Editing a nanobody against adenylyl-sulfate kinase

The target is a bacterial adenylyl-sulfate kinase: MAAARGFTLWFTGLSGAGKSTLASRVSAELVERGLLVEQLDGDVVRTHLSKGLGFSKEDRDANIERIGWVASRLTRAGAAVVVSAISPFAEARGRARAMVSEHGTFVEIHVATPLETCVERDVKGLYKRALAGEIADFTGVSSPYEEPEQPELRLDTSGMTPEESTARVLARLAELSLLPAPPSP

The starting nanobody, numbered sequentially rather than by an antibody scheme: QVQLQESGGGLVQAGGSLRLSCAASGRGGEILNMAWFRQTPGKEREFVAAIIWRYNVALYADSVKGRLTISRGNAKNTVSLQMNVLKPDDTAVYYCAAFIFSGGISTRYWGQGTQVTVSS

The two are predicted to dock like this:
Amino acid sequence: MAAARGFTLWFTGLSGAGKSTLASRVSAELVERGLLVEQLDGDVVRTHLSKGLGFSKEDRDANIERIGWVASRLTRAGAAVVVSAISPFAEARGRARAMVSEHGTFVEIHVATPLETCVERDVKGLYKRALAGEIADFTGVSSPYEEPEQPELRLDTSGMTPEESTARVLARLAELSLLPAPPSP
Amino acid sequence: QVQLQESGGGLVQAGGSLRLSCAASGRGGEILNMAWFRQTPGKEREFVAAIIWRYNVALYADSVKGRLTISRGNAKNTVSLQMNVLKPDDTAVYYCAAFIFSGGISTRYWGQGTQVTVSS
């Protein structure tokens, strides 16, 4: 009577790379396939779980460790957990992977949209404001981003429609035997 | 301690050119970006241009786009600002800045500034 094992799909990348859009679209597809989906968005987590944490390395690592722990519990319970967070430091992502992997599959998606494209997409001017000093500890500008060394999928969304990007993630999940067949009519 | 040393300032006629240079030295961590700011008397320092170090991506203030070019210099940990078609409005003290990441902390460092004066 073992419960079906869950998995965690973890989107990491720079601000403006497309993580949240891709996470939401993939989540909708997984729900349509009958999975219990739980989204953990980094900004939402900071509103509820991680009040008072800033954007220093120490605070970012603490936040990622909290998300990783919650994801591990939901994975153990059989959920498809969808995380979208910059998660810039490799060691903290590694600890999250370790926690989840005790209970199910960890799938790291590096949304590797080049910085130049993220800057071009930046209609709110966040990158310019960060360079001017109006935004502290901005990843890629005044705080580092450590790229995943061996993510399960590396995806550059420049030149892709949202539909194409979503299809690539779903194809990777199918390769890993994590994607159920579409529901019958 | 990181130190930033600017050079290349001076007096130039309108329409002329100058090249500013800045070198970072001393104990430090990873350079995240190097930038130029400028300040005229009675105003706050304003952002001019920056280069994001890891990606070699340049960003510019709208007011200087197309006339000023930031690039990494030939020497290690050096940035330069090529300033063309200079106007009297470009007269300011130009400050080099750098964000350095070390020990989990990002710190901004400033140079002493170099005067650029553009005469009519």
């Amino acid at each position: 009577m073992a419960a079906a094992r869950g998995f965690t799909l973890w989107f990491t990348g720079l601000s403006g790379a497309g993580k949240s859009t891709l996470a939401s679209r993939v989540s909708a597809e997984l729900v349509e396939r009958g999975l219990l989906v739980e989204q953990l968005d980094g900004d939402v987590v900071r509103t509820h779980l991680s009040k008072g944490l800033g954007f220093s390395k120490e605070d970012r690592d603490a936040n990622i460790e909290r998300i990783g722990w919650v994801a591990s519990r939901l994975t153990r319970a059989g959920a498809a957990v969808v995380v979208s967070a910059i998660s810039p430091f490799a060691e903290a992502r590694g600890r999250a992977r370790a926690m989840v992997s005790e209970h199910g599959t960890f799938v790291e998606i590096h949304v590797a949209t080049p910085l130049e494209t993220c800057v071009e997409r930046d209609v709110k001017g966040l990158y310019k404001r960060a360079l001017a000093g109006e935004i502290a500890d901005f990843t890629g500008v005044s705080s580092p981003y450590e790229e995943p060394e061996q993510p399960e999928l590396r995806l550059d969304t420049s030149g892709m429609t949202p539909e194409e990007s979503t299809a690539r993630v779903l194809a990777r999940l199918a390769e890993l035997s994590l994607l159920p067949a579409p529901p019958s009519p | 301690q990181v130190q930033l040393q600017e050079s290349g300032g001076g007096l130039v006629q309108a329409g002329g050119s100058l090249r500013l240079s800045c070198a970072a030295s001393g104990r430090g961590g990873e350079i995240l970006n190097m930038a130029w700011f400028r300040q005229t008397p009675g105003k706050e320092r304003e952002f001019v241009a920056a280069i994001i170090w890891r990606y070699n991506v340049a960003l510019y203030a709208d007011s200087v786009k197309g006339r000023l070019t930031i690039s990494r210099g030939n020497a290690k940990n050096t940035v330069s600002l090529q300033m063309n078609v200079l106007k009297p409005d470009d007269t300011a003290v130009y400050y080099c800045a750098a964000f350095i990441f070390s020990g989990g902390i990002s710190t901004r460092y400033w140079g002493q500034g170099t005067q650029v004066t553009v005469s009519s």

Every structure and outcome here is a computed prediction, untested by experiment.

The starting design is the first reference, the best so far. Its I52, in CDR2, rests against L115 on a target helix. What is the expected binding outcome of I52Y? Probably much weaker binding. The variant cannot be placed reliably on the target. A likely reason is that tyrosine's long, rigid ring does not fit where the compact isoleucine meets the leucine.

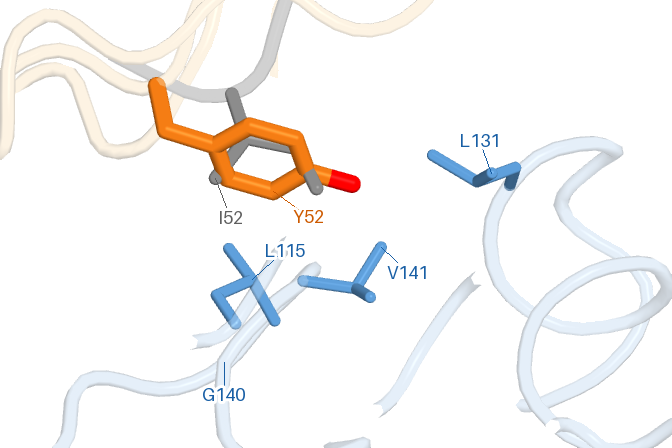
I52Y beside target L115, L131, G140 and V141, with the old side chain gray, the new one orange and the target's residues blue. Only one of the repeated predictions is pictured each time, with dashes for its possible hydrogen bonds; only those that persist from model to model count as bonds in the text.

In CDR3, F101 lies against target K57, F89 and P144, while G104 grazes K57. Suppose someone swapped in F101I and G104I. Would that be an upgrade for binding? No, a large predicted downgrade, with no trustworthy binding position. Losing a flat ring or crowding the glycine's place could each do harm, and this step cannot separate them.

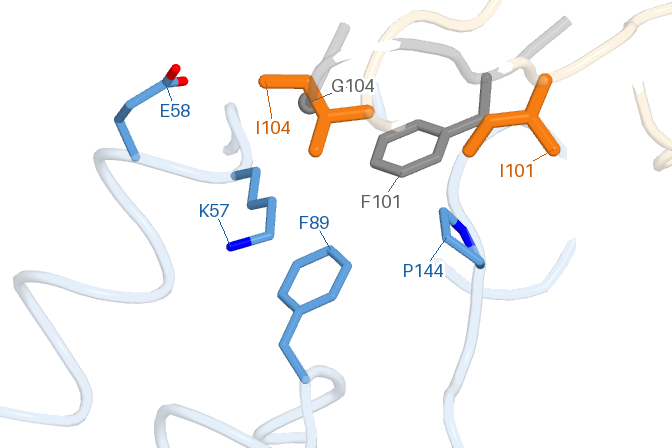
F101I and G104I with target K57, E58, F89 and P144.

N33, in CDR1, touches target L131 and hydrogen-bonds to the backbone of V141, and the binder's G104 just reaches target K57. Does N33Y together with G104W hurt or help binding? It is predicted to hurt badly, and the binder's placement becomes uncertain. Both edits put large rings where small residues sit close to the target, so either may overcrowd the interface.

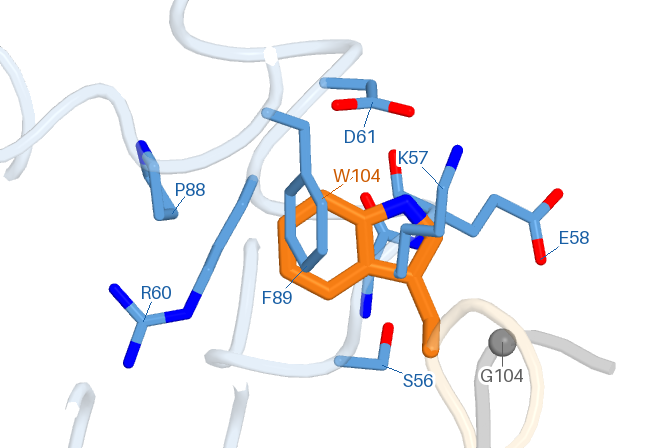
G104W, laid onto the reference's pose, among target residues including S56, K57, R60 and F89.

In CDR2, R54 brushes target Y145, and V57 sits against target L115 and E116. Are R54Q and V57F tolerated without loss of affinity? Yes, with predicted affinity about unchanged. Q54 hydrogen-bonds to the backbone of target Y145, F57 extends its reach to target V119, and the binder's R108 gains a hydrogen bond to the backbone of target L131. The added contacts bring no clear benefit, so the reference stays.

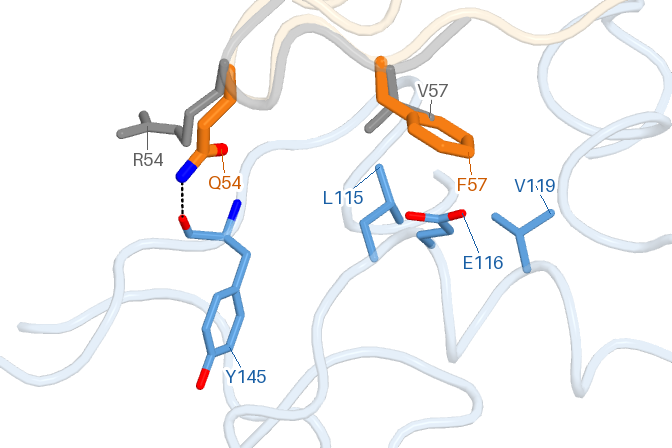
R54Q and V57F with target L115, E116, V119 and Y145.

In CDR3, S106 hydrogen-bonds to the backbone of target S142, and R108 skims target L131, A132 and G133. What should S106T with R108K do to binding? Probably improve it, and this pair enters the reference. T106 keeps the hydrogen bond and also presses against S142, while K108 makes no lasting contact. Elsewhere, binder V57 loses touch with target L115, and binder D62 loses its salt bridge to target K128. Threonine's extra methyl may make a snugger fit, but neither edit can be credited alone.

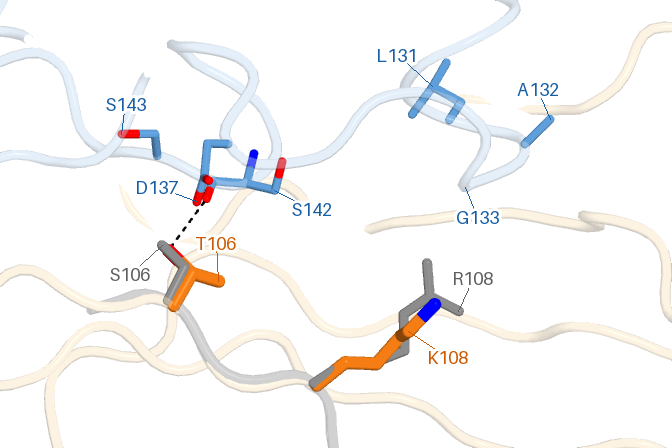
S106T and R108K with target L131, A132, G133, D137, S142 and S143.

In CDR1, L32 lies along the target loop at S142, S143 and P144, and its neighbor N33 bonds to the backbone of target V141. Would swapping in L32T and N33W be an upgrade? No, the prediction is a steep downgrade, with no dependable arrangement of the two proteins. Threonine offers less nonpolar surface than leucine, and tryptophan is far bulkier than asparagine. Either change could unseat CDR1.

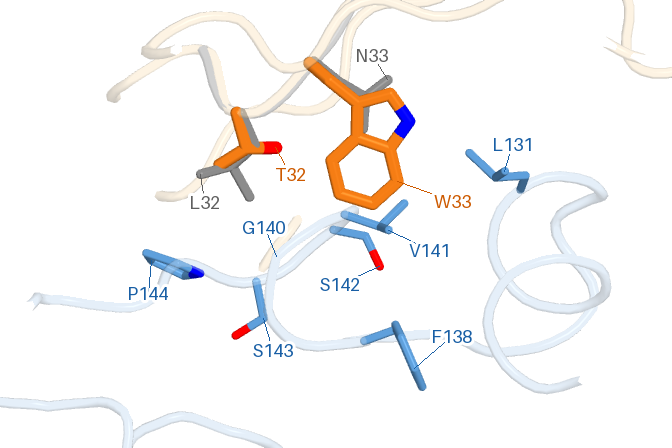
L32T and N33W, laid onto the reference's pose, with target L131 and G140 through P144.

The binder's F101 meets target K57, F89 and P144, and its T106 both touches and hydrogen-bonds to target S142. Do F101L and T106H together hurt or help? They hurt greatly in the prediction, which no longer settles on a binding position. Two CDR3 contacts are altered at once, so the cause could be the lost ring at 101, the added ring at 106, or both.

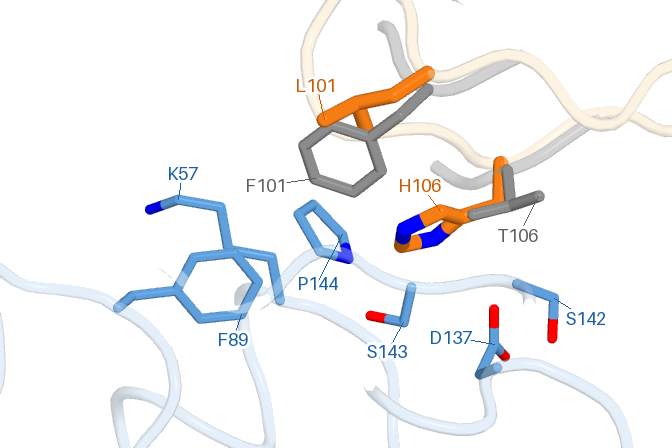
F101L and T106H, laid onto the reference's pose, with target K57, F89, D137 and S142 through P144.

The binder's N33 still holds its hydrogen bond to the backbone of target V141. Is N33I tolerated without loss of affinity? No, predicted affinity falls sharply, and the modelled complex is unreliable. Isoleucine is close to asparagine in size, but its side chain cannot hydrogen-bond. This lone edit suggests that the position needs a polar group matched to the target's backbone.

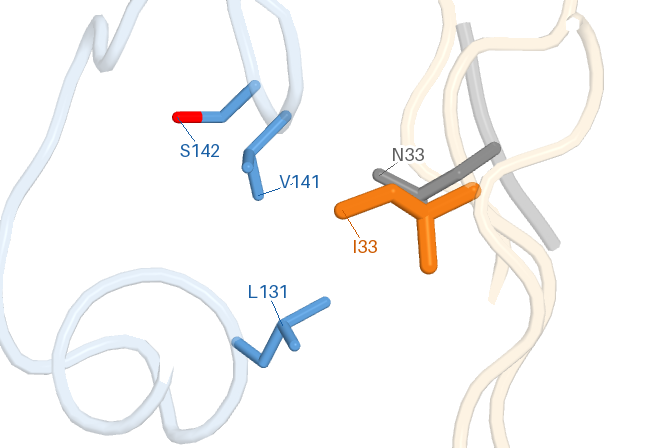
N33I with target L131, V141 and S142.

G104, in CDR3, makes only glancing contact with target S56 and K57. What is the expected outcome of G104F? Probably greatly diminished binding, as no convincing placement emerges. Glycine may let the loop approach closely or bend in a way that larger residues cannot. That would also fit the earlier pairs containing G104I and G104W.

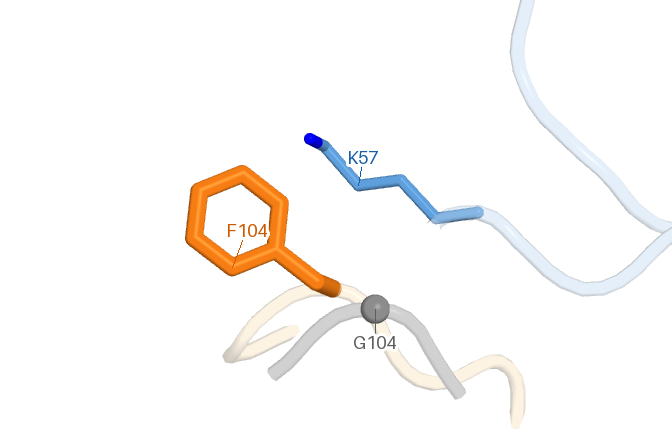
G104F beside target K57.

The binder's R54 lightly touches target P144, Y145 and E146, and its F101 rests on target K57, F89 and P144. Suppose R54K and F101M went in together. Would that be an upgrade? No, a large predicted downgrade. K54 gains a hydrogen bond to the backbone of target Y145 and a salt bridge to E147, and binder Y55 also bonds to E147. But M101 retains only P144, and binder T106 no longer nestles against target S142. The losses in CDR3 seem to outweigh the gains in CDR2.

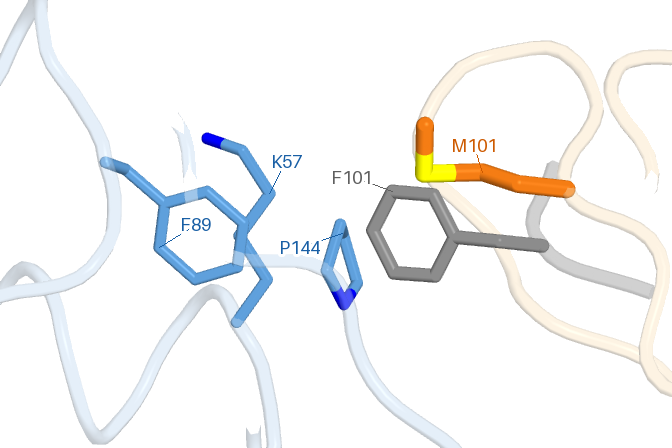
F101M with target K57, F89 and P144.

T106, in CDR3, sits against target S142 and bonds to its backbone. Does T106H alone hurt or help binding? It hurts severely in the model, leaving the binder's position in doubt. Histidine can form hydrogen bonds, but its ring is probably too large for a spot that accepts serine and threonine.

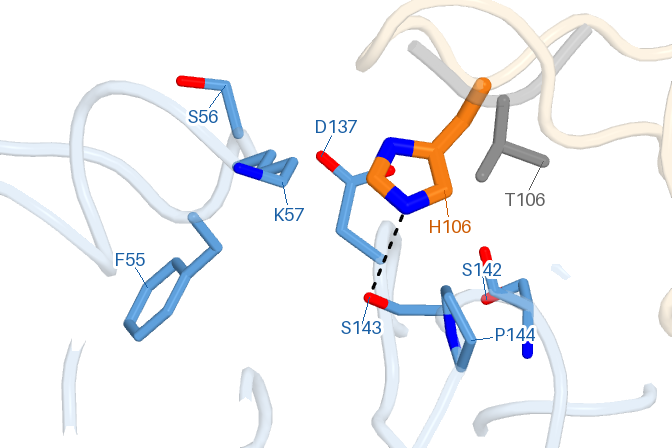
T106H with target F55, S56, K57, D137 and S142 through P144.

The binder's R54 only skirts target P144, Y145 and E146. Is R54K by itself tolerated without loss of affinity? Yes, and predicted affinity even improves, so it joins the reference. K54 bonds to the backbone of target Y145 and forms a salt bridge with E147, which also gains a hydrogen bond from binder Y55. Arginine is positive too, so lysine's advantage probably lies in how its smaller tip fits. Glutamine made the backbone bond but not the salt bridge. This result also points to F101M as the cause of the loss when it accompanied R54K.

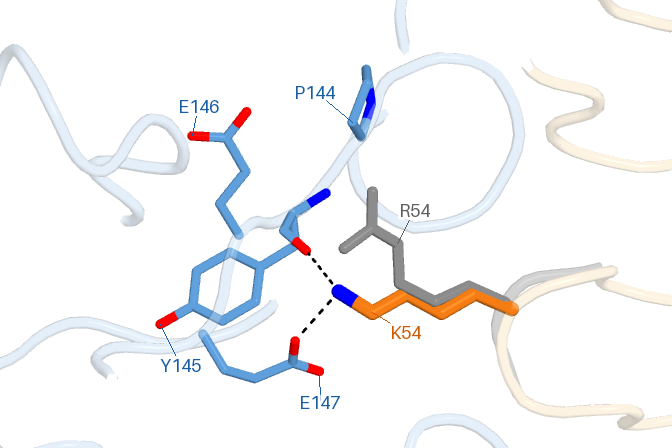
R54K with target P144, Y145, E146 and E147.

I105, in CDR3, has no persistent contact with the target. What is the expected binding outcome of I105V? Probably unchanged binding, and the reference keeps isoleucine. V105 stays clear of the target as well, so trimming one carbon likely leaves the interface undisturbed.

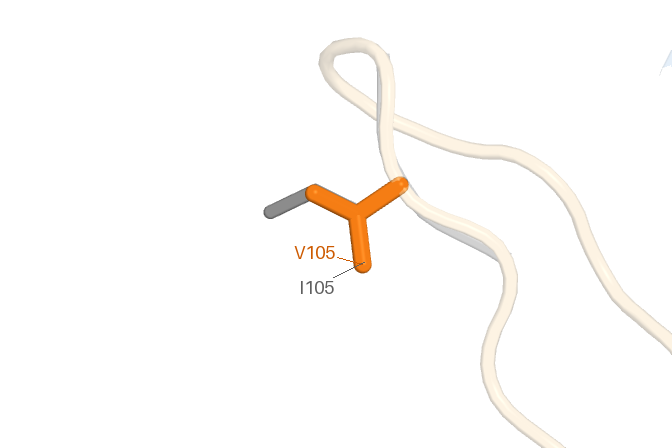
I105V, with no target residue near enough to be drawn.

The binder's N33 bonds to the backbone of target V141, and A50, in CDR2, just brushes target L131. Would N33S with A50K be an upgrade for binding? No, it is predicted to be a major downgrade. S33 loses the hydrogen bond and only grazes V141, while K50 comes to lie against that valine. Serine may be too short to reach, and lysine brings a charge into nonpolar surroundings. The share of each is unknown.

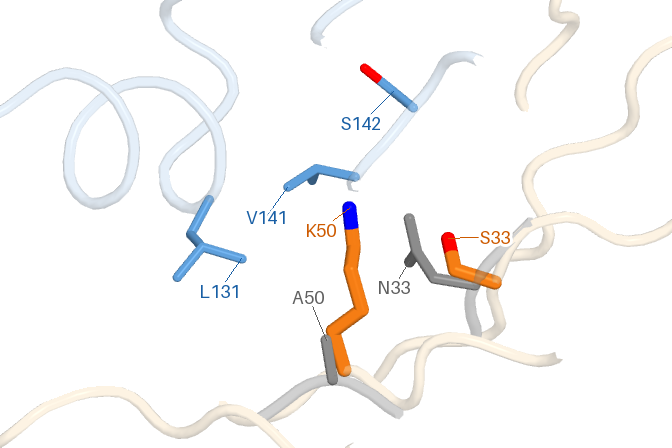
N33S and A50K with target L131, V141 and S142.

The ring of binder F101 spans target K57, F89 and P144. Does F101L on its own hurt or help? It is predicted to hurt a great deal, and the variant finds no reliable seat. Leucine is hydrophobic too, so that property is evidently not enough. As methionine also fares poorly, the site probably needs a broad, flat ring to meet the lysine's chain, the phenylalanine and the proline together.

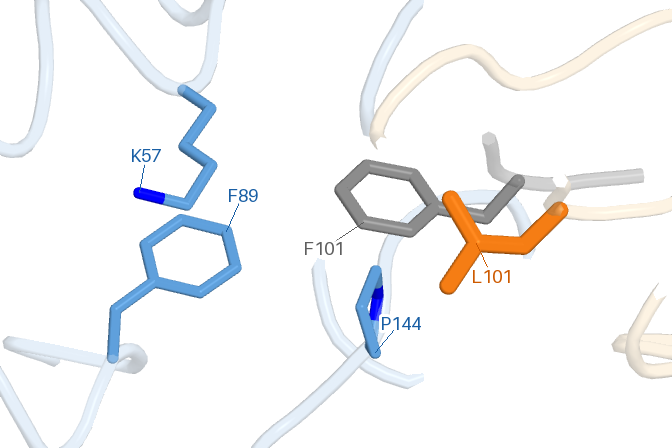
F101L with target K57, F89 and P144.

F99, in CDR3, now makes only faint contact with target S142. Is F99D tolerated without loss of affinity? Yes, predicted affinity rises, and the edit passes into the reference. D99 sits more firmly against S142, binder F37 gains contact with target A132, and binder V57 regains target L115. Removing a bulky ring may let the binder settle closer. No salt bridge appears, so the contacts do not show whether the charge matters.

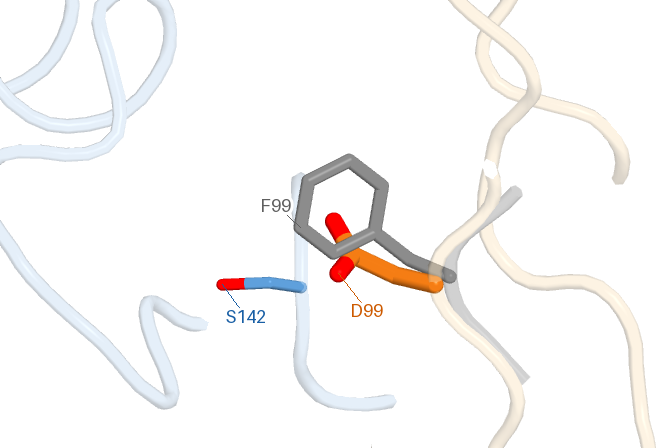
F99D beside target S142.

The binder's Y55, in CDR2, leans on target L115 and hydrogen-bonds to E147, while its F101 covers target K57, F89 and P144. What is the expected outcome of Y55F with F101D? Probably far weaker binding. F55 keeps L115 but lacks the hydroxyl for E147, and D101 keeps only P144. Also gone are binder K54's salt bridge to target E147, binder V57's contact with target L115, and binder T106's close fit against target S142. The earlier results at 101 make F101D a suspect, though Y55F may contribute.

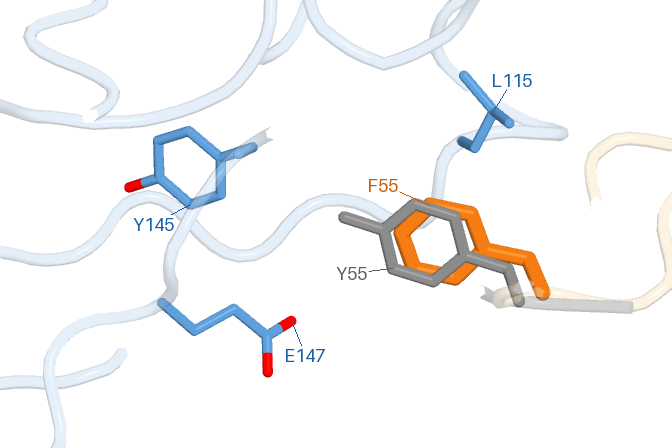
Y55F with target L115, Y145 and E147.

The best design overall carries R54K, F99D, S106T and R108K. It is predicted to bind far better than the start, with a confidently modelled interface: QVQLQESGGGLVQAGGSLRLSCAASGRGGEILNMAWFRQTPGKEREFVAAIIWKYNVALYADSVKGRLTISRGNAKNTVSLQMNVLKPDDTAVYYCAADIFSGGITTKYWGQGTQVTVSS

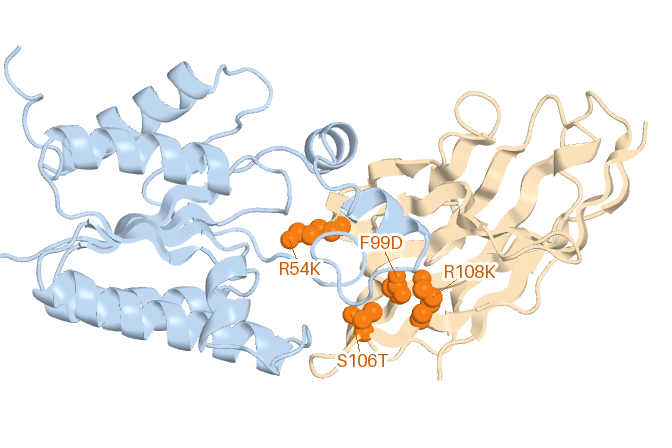
The final complex, target pale blue and binder pale orange, with the side chains that differ from the start as orange spheres.

The predictions favor a binder that follows the target's loop from V141 to E147 with well-sized polar side chains. That means asparagine at 33 for the backbone of V141, threonine at 106 for that of S142, and lysine at 54 for the backbone of Y145 and the charge of E147, joined there by tyrosine at 55. Aspartate is favored over phenylalanine at 99. Position 101 appears to need its aromatic ring against target K57, F89 and P144, and 104 is best left as glycine, whose backbone bonds to that of target K57 in the final model.

Nonpolar contacts complete the modelled interface. Binder L32 lies along the same loop, binder I52, Y55, V57 and L59 cover the target helix at L115 to V119, and framework F37 and F47 meet target A132 and L131. The predictions argue against bulky rings at binder positions 52, 104 and 106, against giving up the hydrogen bond at 33, and against trading the ring at 101 for an aliphatic side chain.